Scientist: The target is a DUF1573 domain-containing protein from Deinococcus, possibly a single domain of it: MTLPRLARLLPLLLGAALAAGPPTAQVDLHPTFAGAMLVGRVTAGTTNELTGVWSPQGRARLLKCQPRCTTVQTVPFSGVLQLGPETPYRVVVSGEFRPGQRLKLALRFTNMQVLNVGVVVHSP

The starting binder is a nanobody: EVQLLESGGGEVQPGGSLRLSCAASGFTFSDYIMSWYRQAPGKQREWVSVIFESGSTWYAESVKGRFTISRDNAKNTLYLQMSSLRAEDTAVYYCARHSFGPNKGNSPSWGQGTLVTVKP

Folding the sequences together gives this model.
Amino acid sequence: MTLPRLARLLPLLLGAALAAGPPTAQVDLHPTFAGAMLVGRVTAGTTNELTGVWSPQGRARLLKCQPRCTTVQTVPFSGVLQLGPETPYRVVVSGEFRPGQRLKLALRFTNMQVLNVGVVVHSP
Amino acid sequence: EVQLLESGGGEVQPGGSLRLSCAASGFTFSDYIMSWYRQAPGKQREWVSVIFESGSTWYAESVKGRFTISRDNAKNTLYLQMSSLRAEDTAVYYCARHSFGPNKGNSPSWGQGTLVTVKP
């Protein structure tokens, strides 16, 4: 007679599992002394690695900072990679970047996945 | 081993059109990001356009709507269709192959260039 409530609660957990998908990013470039830095977040839904960055101008480098920064070949992350001036891993691009400038960058991940990301150089 | 050979440059009037080609060899063409750069006399080499291995394209603001990048993976050839040409488009145009990687991921392989001259 009574226990239809438990069956109705099970479908809510399926919605969270369907959120996993290919990598996405919400990032911009923030000017620095010698170039620009990526600021924002990259989402992969699962364990992944950022394995490279291409920029139409300048050279991109992946850094690990503890607190001094060194160049690394990959940036491992689980689900979400946060990038910014105080994060352990950073992505920097050399060269001259002007506020409001628009670029498209390519981010490469595990399994040869490439994400094309439009970015705007931040206006302080 | 990697070879990029541009062709199709020449002299054209303002408003005219040219199609540049870049014949590629020595690598698996379809696996690489390919781009066009240009260098006007007395200026630094500047990026013009890119086509990703997925076929996605991106353009510098100065050429958007006038230039079209494309690739033919069966022929290992990169193209740049230029239209509505202006005097500021006068430059040597370079084909570039890019790869990813730390420290050296943005060190492209370059072709020798092809000259485009826009004269009234």
């Amino acid at each position: 007679m009574t226990l239809p409530r438990l069956a109705r609660l099970l479908p809510l957990l399926l919605g969270a599992a369907l959120a996993a998908g290919p990598p996405t990013a919400q990032v911009d470039l923030h000017p620095t002394f010698a170039g620009a830095m990526l600021v924002g977040r990259v989402t992969a839904g699962t364990t992944n690695e950022l394995t490279g960055v291409w920029s139409p101008q300048g050279r991109a480098r992946l850094l690990k900072c503890q607190p001094r920064c060194t160049t690394v070949q990959t940036v491992p992350f689980s689900g979400v990679l946060q990038l910014g001036p105080e994060t352990p891993y950073r992505v920097v691009v050399s060269g001259e970047f002007r506020p409001g400038q628009r670029l498209k960058l390519a981010l490469r991940f595990t399994n040869m996945q490439v994400l094309n990301v439009g970015v705007v150089v931040h206006s302080p | 081993e990697v070879q990029l050979l541009e062709s199709g440059g020449g002299e054209v009037q303002p408003g005219g059109s040219l199609r540049l080609s870049c014949a590629a060899s020595g690598f698996t063409f379809s696996d690489y990001i390919m781009s066009w750069y240009r260098q006007a006399p007395g200026k630094q080499r500047e990026w013009v356009s890119v086509i990703f291995e997925s076929g996605s394209t991106w353009y510098a603001e100065s050429v958007k709507g006038r230039f079209t990048i494309s690739r033919d993976n069966a022929k290992n050839t990169l193209y740049l269709q230029m239209s509505s040409l202006r005097a500021e488009d006068t430059a040597v145009y370079y084909c570039a192959r890019h790869s990813f990687g730390p420290n050296k991921g943005n060190s492209p392989s370059w072709g020798q260039g092809t000259l485009v001259t826009v004269k009234p």

How does it sit?

Colleague: It lies mostly against the target's strands. Numbering each chain sequentially, without an antibody scheme, binder residues Val50, Phe52, His98, Phe100 and Asn106 gather around target Trp54. Framework Tyr37 and Trp47 meet target Pro56, while in CDR2, Glu53 forms a salt bridge with target Arg108 and Trp58 rests against target Lys104. All structures and outcomes here come from computation, not measurement.

Scientist: What does G101S do in CDR3?

Colleague: Binder Gly101 has no steady target contact. With serine, predicted affinity rises, and this variant becomes the incumbent, the base for further mutations. Ser101 only grazes target Arg108, and binder Asn106 loses a hydrogen bond to the backbone of target Gly58, so contacts don't explain the gain. Serine may restrain the loop.

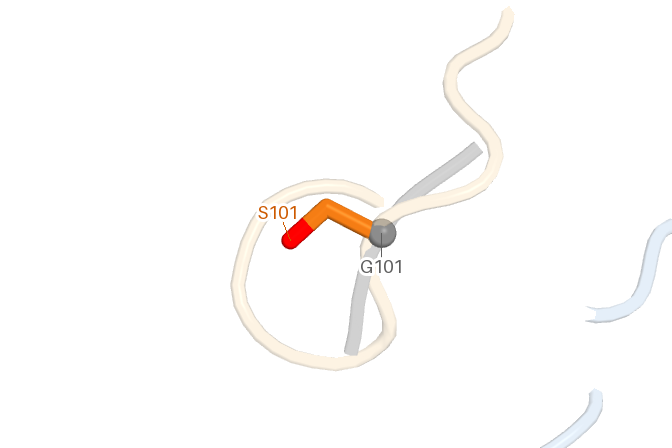
G101S, with the old residue gray and the new orange; target residues, blue in close-ups, are too distant to appear here. The close-ups each come from a single predicted structure, whose polar contacts are dashed; the text follows the consensus of the predictions, so the two can differ.

Scientist: And S107D?

Colleague: Binder Ser107, in CDR3, brushes target Arg59. Computed binding stays about level, so the incumbent stands. Aspartate makes a salt bridge with that arginine, but shedding water from the charges may cancel the benefit.

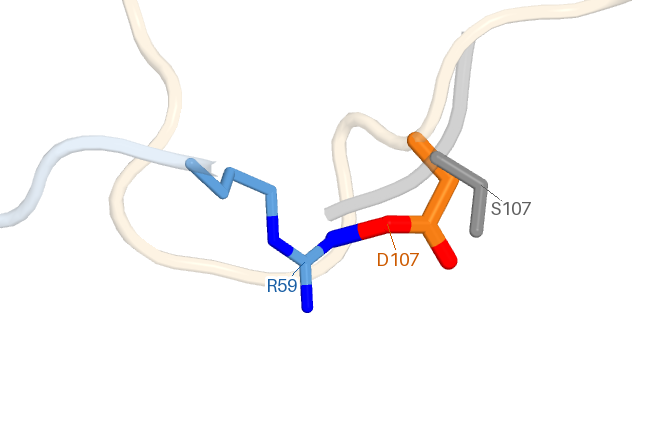
S107D beside target Arg59.

Scientist: What about F100I with G105E?

Colleague: In CDR3, Phe100 covers target Gly52, Val53, Trp54, Ala106, Arg108 and Val114, while Gly105 lightly touches target Arg59. Predicted affinity falls sharply, and the binder has no reliable placement. Isoleucine may cover that patch poorly, but either mutation could be responsible.

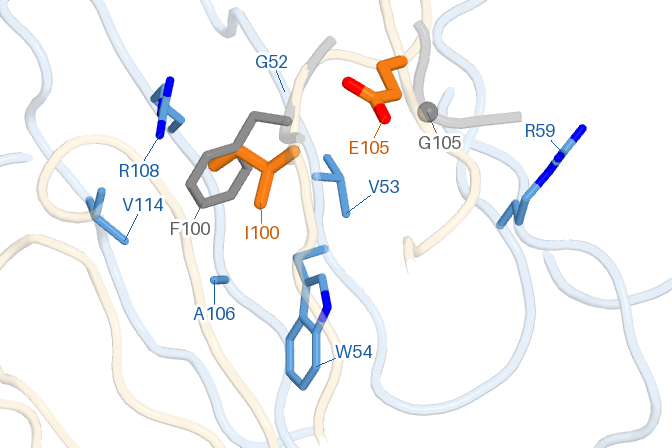
F100I and G105E, with target residues including Trp54, Arg59 and Arg108.

Scientist: How does S56T with F100L fare?

Colleague: Ser56, in CDR2, makes no lasting contact, whereas binder Phe100 spans the patch around target Trp54. Computed binding goes down steeply. The complex is too uncertain to read contacts from, and this pair alone cannot separate the effects.

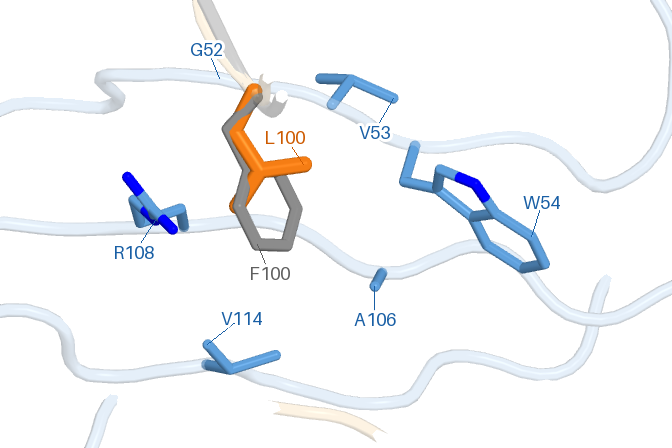
F100L near target Gly52, Val53 and Trp54.

Scientist: And F100L alone?

Colleague: It replaces the same broadly contacting ring, and predicted affinity falls a long way. Leucine retains only target Arg108, suggesting that a branched aliphatic side chain cannot replace a flat aromatic face across these strands. This mutation would suffice to explain the previous loss.

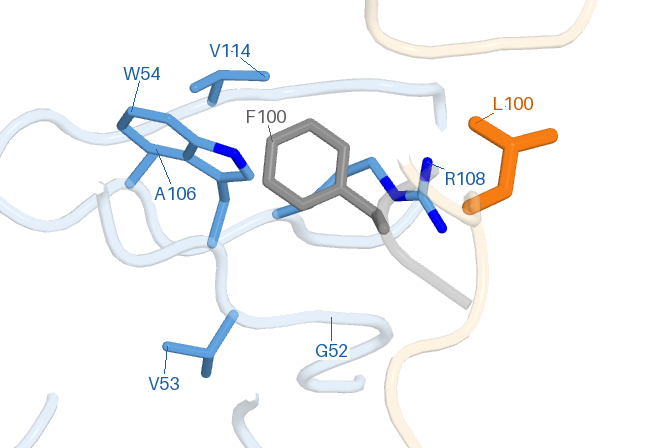
F100L among target Trp54, Ala106, Arg108 and Val114.

Scientist: What happens with F52Y and S107G?

Colleague: Phe52, in CDR2, lies against target Trp54 and Ala106, and binder Ser107 skims target Arg59. Computed binding goes down heavily, leaving no trustworthy pose. The added hydroxyl might crowd the interface, or glycine might loosen CDR3; neither is isolated.

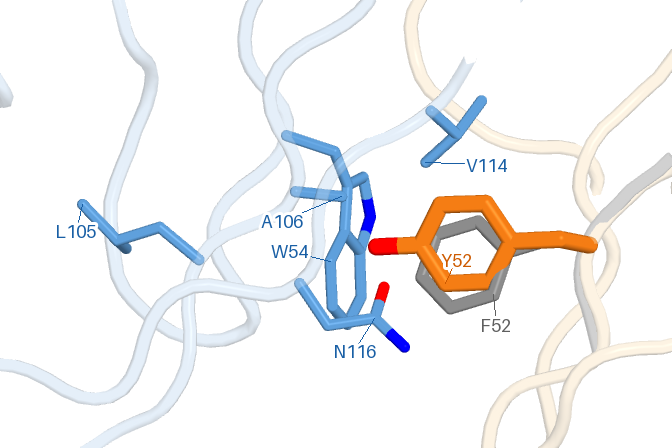
F52Y laid onto the earlier design's pose, near target Trp54, Ala106 and Val114.

Scientist: What about F100W?

Colleague: Binder Phe100 reaches across the strands carrying target Trp54, Arg108 and Val114. Predicted affinity rises, making this the incumbent, with G101S retained. Tryptophan touches the same residues, while binder Ser101 now makes a backbone-to-backbone hydrogen bond with target Val53 and sits against target Ala60, bonding to its backbone too. The larger ring probably fills the patch better and settles the adjoining loop.

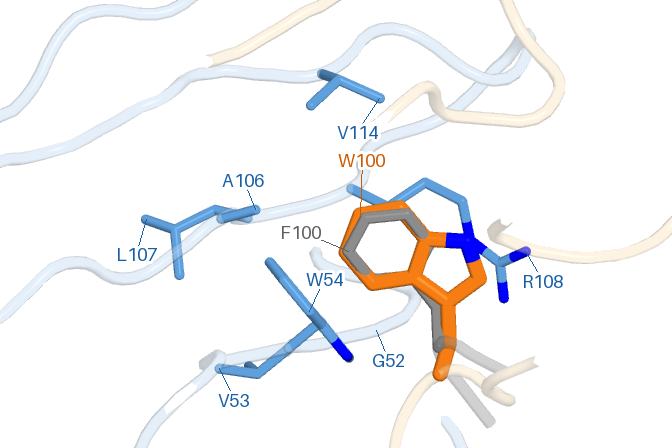
F100W with target Val53, Trp54, Ala106 and Arg108.

Scientist: And W100F together with N103P?

Colleague: Binder Trp100 covers that patch, and Asn103, also in CDR3, just reaches target Arg59. Computed binding goes down. Phenylalanine keeps the same partners, Pro103 grazes target Gln73, and binder Trp58 gains a hydrogen bond to target Asn116. The smaller ring is a plausible cause, though proline may contribute.

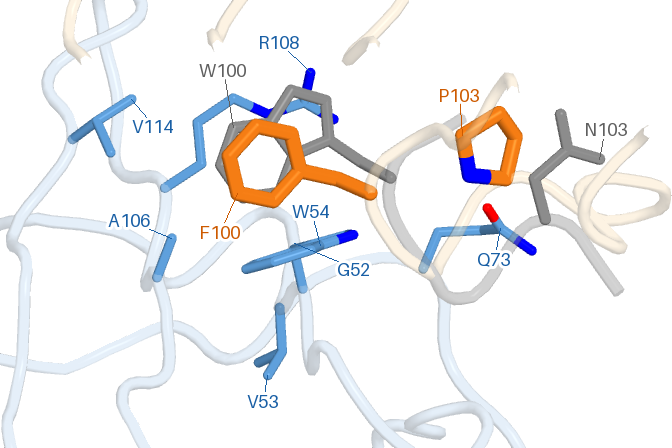
W100F and N103P, with target Trp54, Gln73 and Arg108.

Scientist: What do T57E and H98F do?

Colleague: Thr57, in CDR2, has no steady partner, while His98, in CDR3, lies against target Trp54 and hydrogen-bonds to it. Predicted affinity falls greatly. Glu57 finds no target partner either. Phe98 meets target Trp54, Ala106 and Val114, but the pose shifts and binder Trp100 loses target Trp54, Ala106 and Arg108. Losing histidine's polar ring may unseat the loop, although the mutations aren't separated.

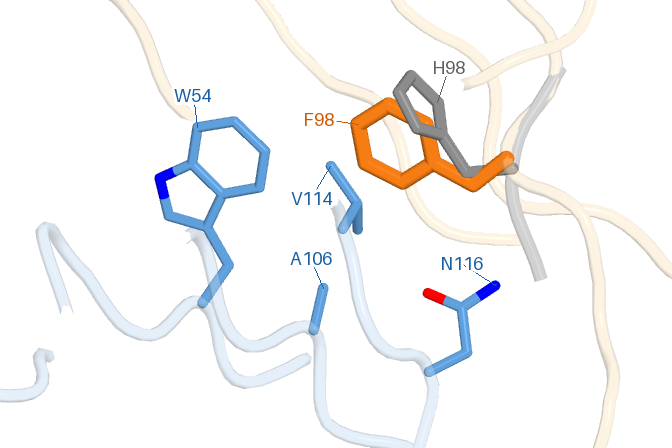
H98F, with the old binder laid onto the new pose, near target Trp54, Ala106 and Val114.

Scientist: How about N106S?

Colleague: Binder Asn106, in CDR3, has a backbone hydrogen bond to target Arg59. Computed binding goes up, and N106S joins G101S and F100W in the incumbent. Serine only brushes that arginine, so the contacts offer no explanation. Perhaps a shorter side chain fits the loop more easily.

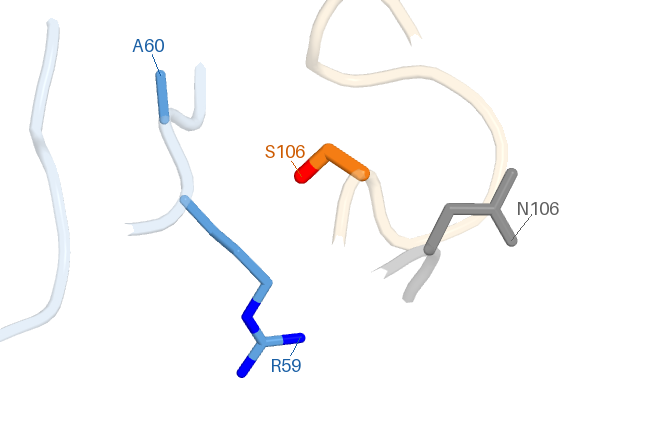
N106S, with the old binder laid onto the new pose, beside target Arg59 and Ala60.

Scientist: And V50Y with S101A?

Colleague: Val50, in CDR2, touches target Trp54, and binder Ser101 hydrogen-bonds to the backbones of target Val53 and Ala60. Predicted affinity falls steeply, and no dependable arrangement emerges. Tyrosine may be too bulky, and alanine lacks serine's hydroxyl, but their shares are unknown.

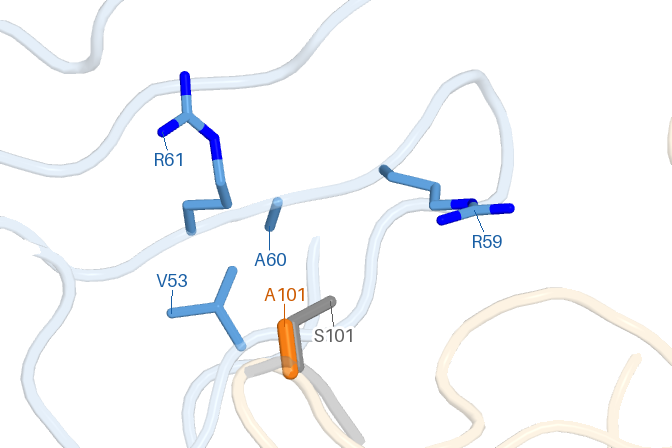
S101A with target Val53, Arg59, Ala60 and Arg61.

Scientist: What does W100F do alone?

Colleague: Binder Trp100 still spans the patch around target Trp54. Computed binding goes down sharply. Phenylalanine reaches the same residues, yet the pose shifts: binder Ser101 loses its bonds to target Val53 and Ala60, and binder Trp58 leaves target Leu115. This supports the idea that tryptophan holds its neighbours in position.

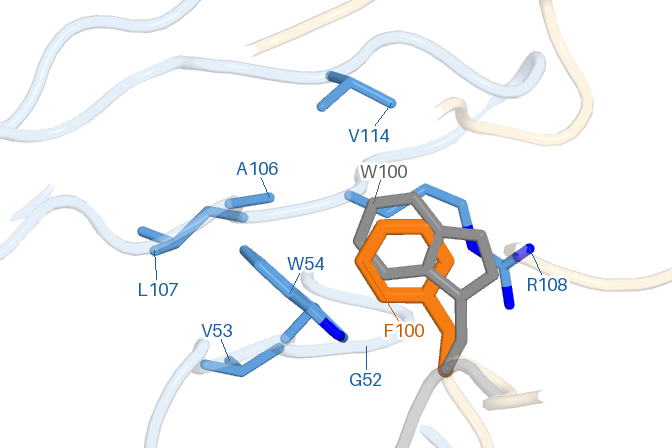
W100F among target Val53, Trp54, Ala106 and Arg108.

Scientist: What about I33E and G105R?

Colleague: Ile33, in CDR1, rests on target Trp54, and binder Gly105 grazes target Arg59. Predicted affinity falls by a wide margin, with no credible pose. A charge against the tryptophan could be costly, as could one arginine approaching another.

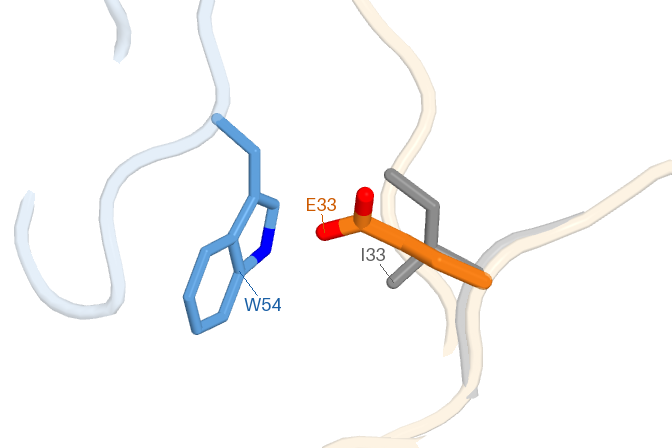
I33E laid onto the earlier design's pose, beside target Trp54.

Scientist: And V50L?

Colleague: Binder Val50 sits against target Trp54. Computed binding goes down a great deal. Leucine still touches that ring, but the binder moves, losing the hydrogen bond from its Tyr37 to the backbone of target Pro56 and the contact from its Trp58 to target Leu115. Space seems tight here, which also fits the variant containing V50Y.

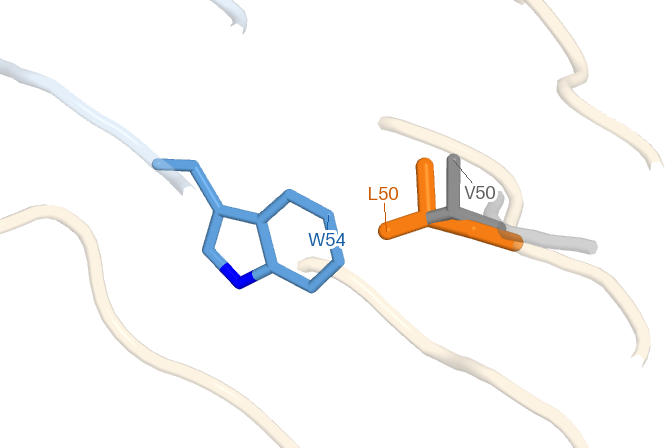
V50L beside target Trp54.

Scientist: How do E53Q and P102T fare?

Colleague: Binder Glu53 only skims target Arg108 in the incumbent, while Pro102, in CDR3, nestles against target Leu62 and Gln73. Predicted affinity falls. Glutamine has no steady contact, and threonine just brushes target Thr71 and Val72. Binder Ser101 trades its bond to target Ala60 for more contact with target Val53. The lost charge or proline's lost fit could be the cause.

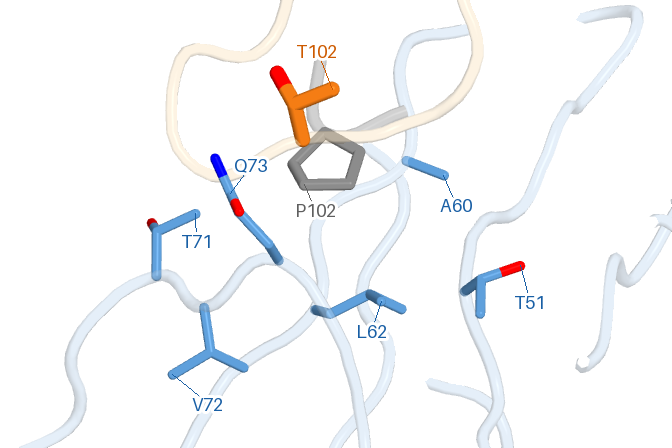
P102T with target Leu62, Thr71, Val72 and Gln73.

Scientist: What about S107F?

Colleague: Binder Ser107 lightly touches target Arg59. Computed binding goes down. The binder adopts a different pose, with phenylalanine against target Asn111 and Gln113, so the ring may favor a competing, poorer arrangement.

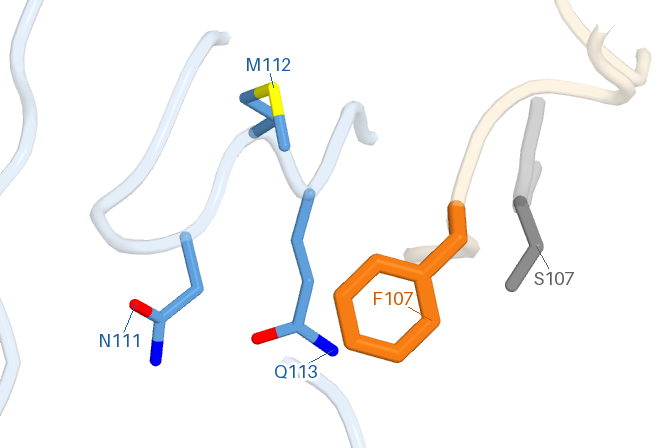
S107F, with the old binder laid onto the new pose, near target Asn111, Met112 and Gln113.

Scientist: And F52V with S107D?

Colleague: Binder Phe52 contacts target Trp54 and Ala106, and binder Ser107 grazes target Arg59. Predicted affinity rises, and both mutations enter the incumbent. Valine scarcely reaches target Val114, and aspartate makes a backbone hydrogen bond to target Arg59. Binder Glu53 regains its salt bridge with target Arg108 and binder Glu61 meets target Lys104, though binder Trp58 loses target Leu105 and Leu115. A smaller residue may let CDR2 settle differently. S107D alone makes little difference on an earlier incumbent, but the background has changed, so neither mutation gets sole credit.

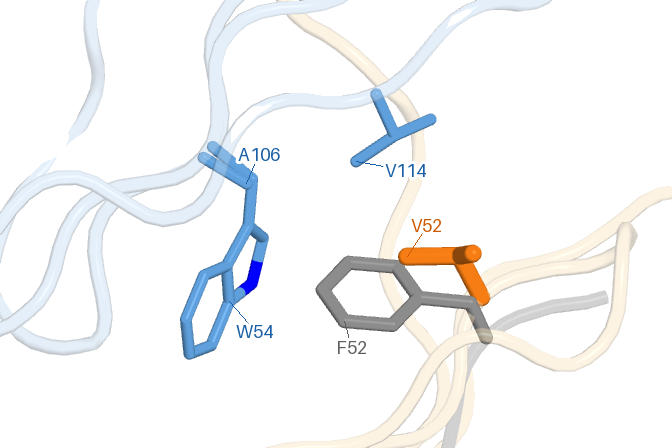
F52V with target Trp54, Ala106 and Val114.

Scientist: Which design is best overall?

Colleague: The one carrying F52V, F100W, G101S, N106S and S107D, whose predicted affinity is far above the start's and whose interface is confidently modelled: EVQLLESGGGEVQPGGSLRLSCAASGFTFSDYIMSWYRQAPGKQREWVSVIVESGSTWYAESVKGRFTISRDNAKNTLYLQMSSLRAEDTAVYYCARHSWSPNKGSDPSWGQGTLVTVKP

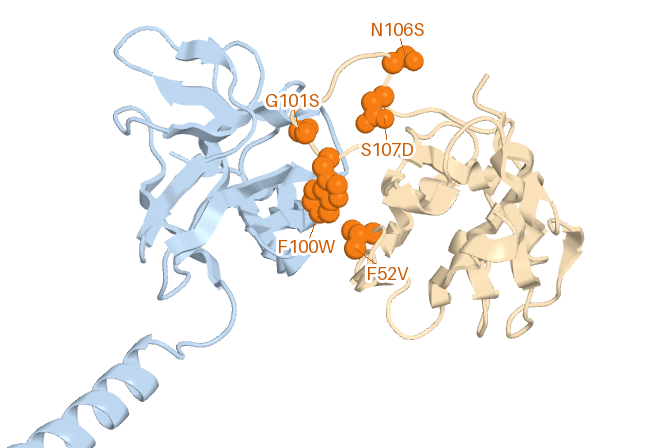
The final complex, with the target pale blue, the binder pale orange and side chains that differ from the start as orange spheres.

Scientist: So what does this target want from a binder?

Colleague: The predictions favor a snug, largely nonpolar enclosure of target Trp54, built from binder Ile33, Trp47, Val50, Trp58, His98 and Trp100. The clearest preferences in the binder are tryptophan at 100, ahead of phenylalanine and far ahead of leucine, and compact valine at 50. They also favor serine at 101, bonding to the target's backbone, and serine at 106. Paired mutations give weaker support to hydrogen-bonding His98, Pro102, and Val52 combined with Asp107.

Around that core, binder Glu53 and Glu61 pair with target Arg108 and Lys104, and binder Tyr37 bonds to the backbone of target Pro56, though an extra salt bridge need not help. The predictions argue against shrinking binder position 100, enlarging 50 or placing phenylalanine at 107. Less certainly, they disfavor charges at binder positions 33 and 105, tyrosine at 52 and phenylalanine at 98.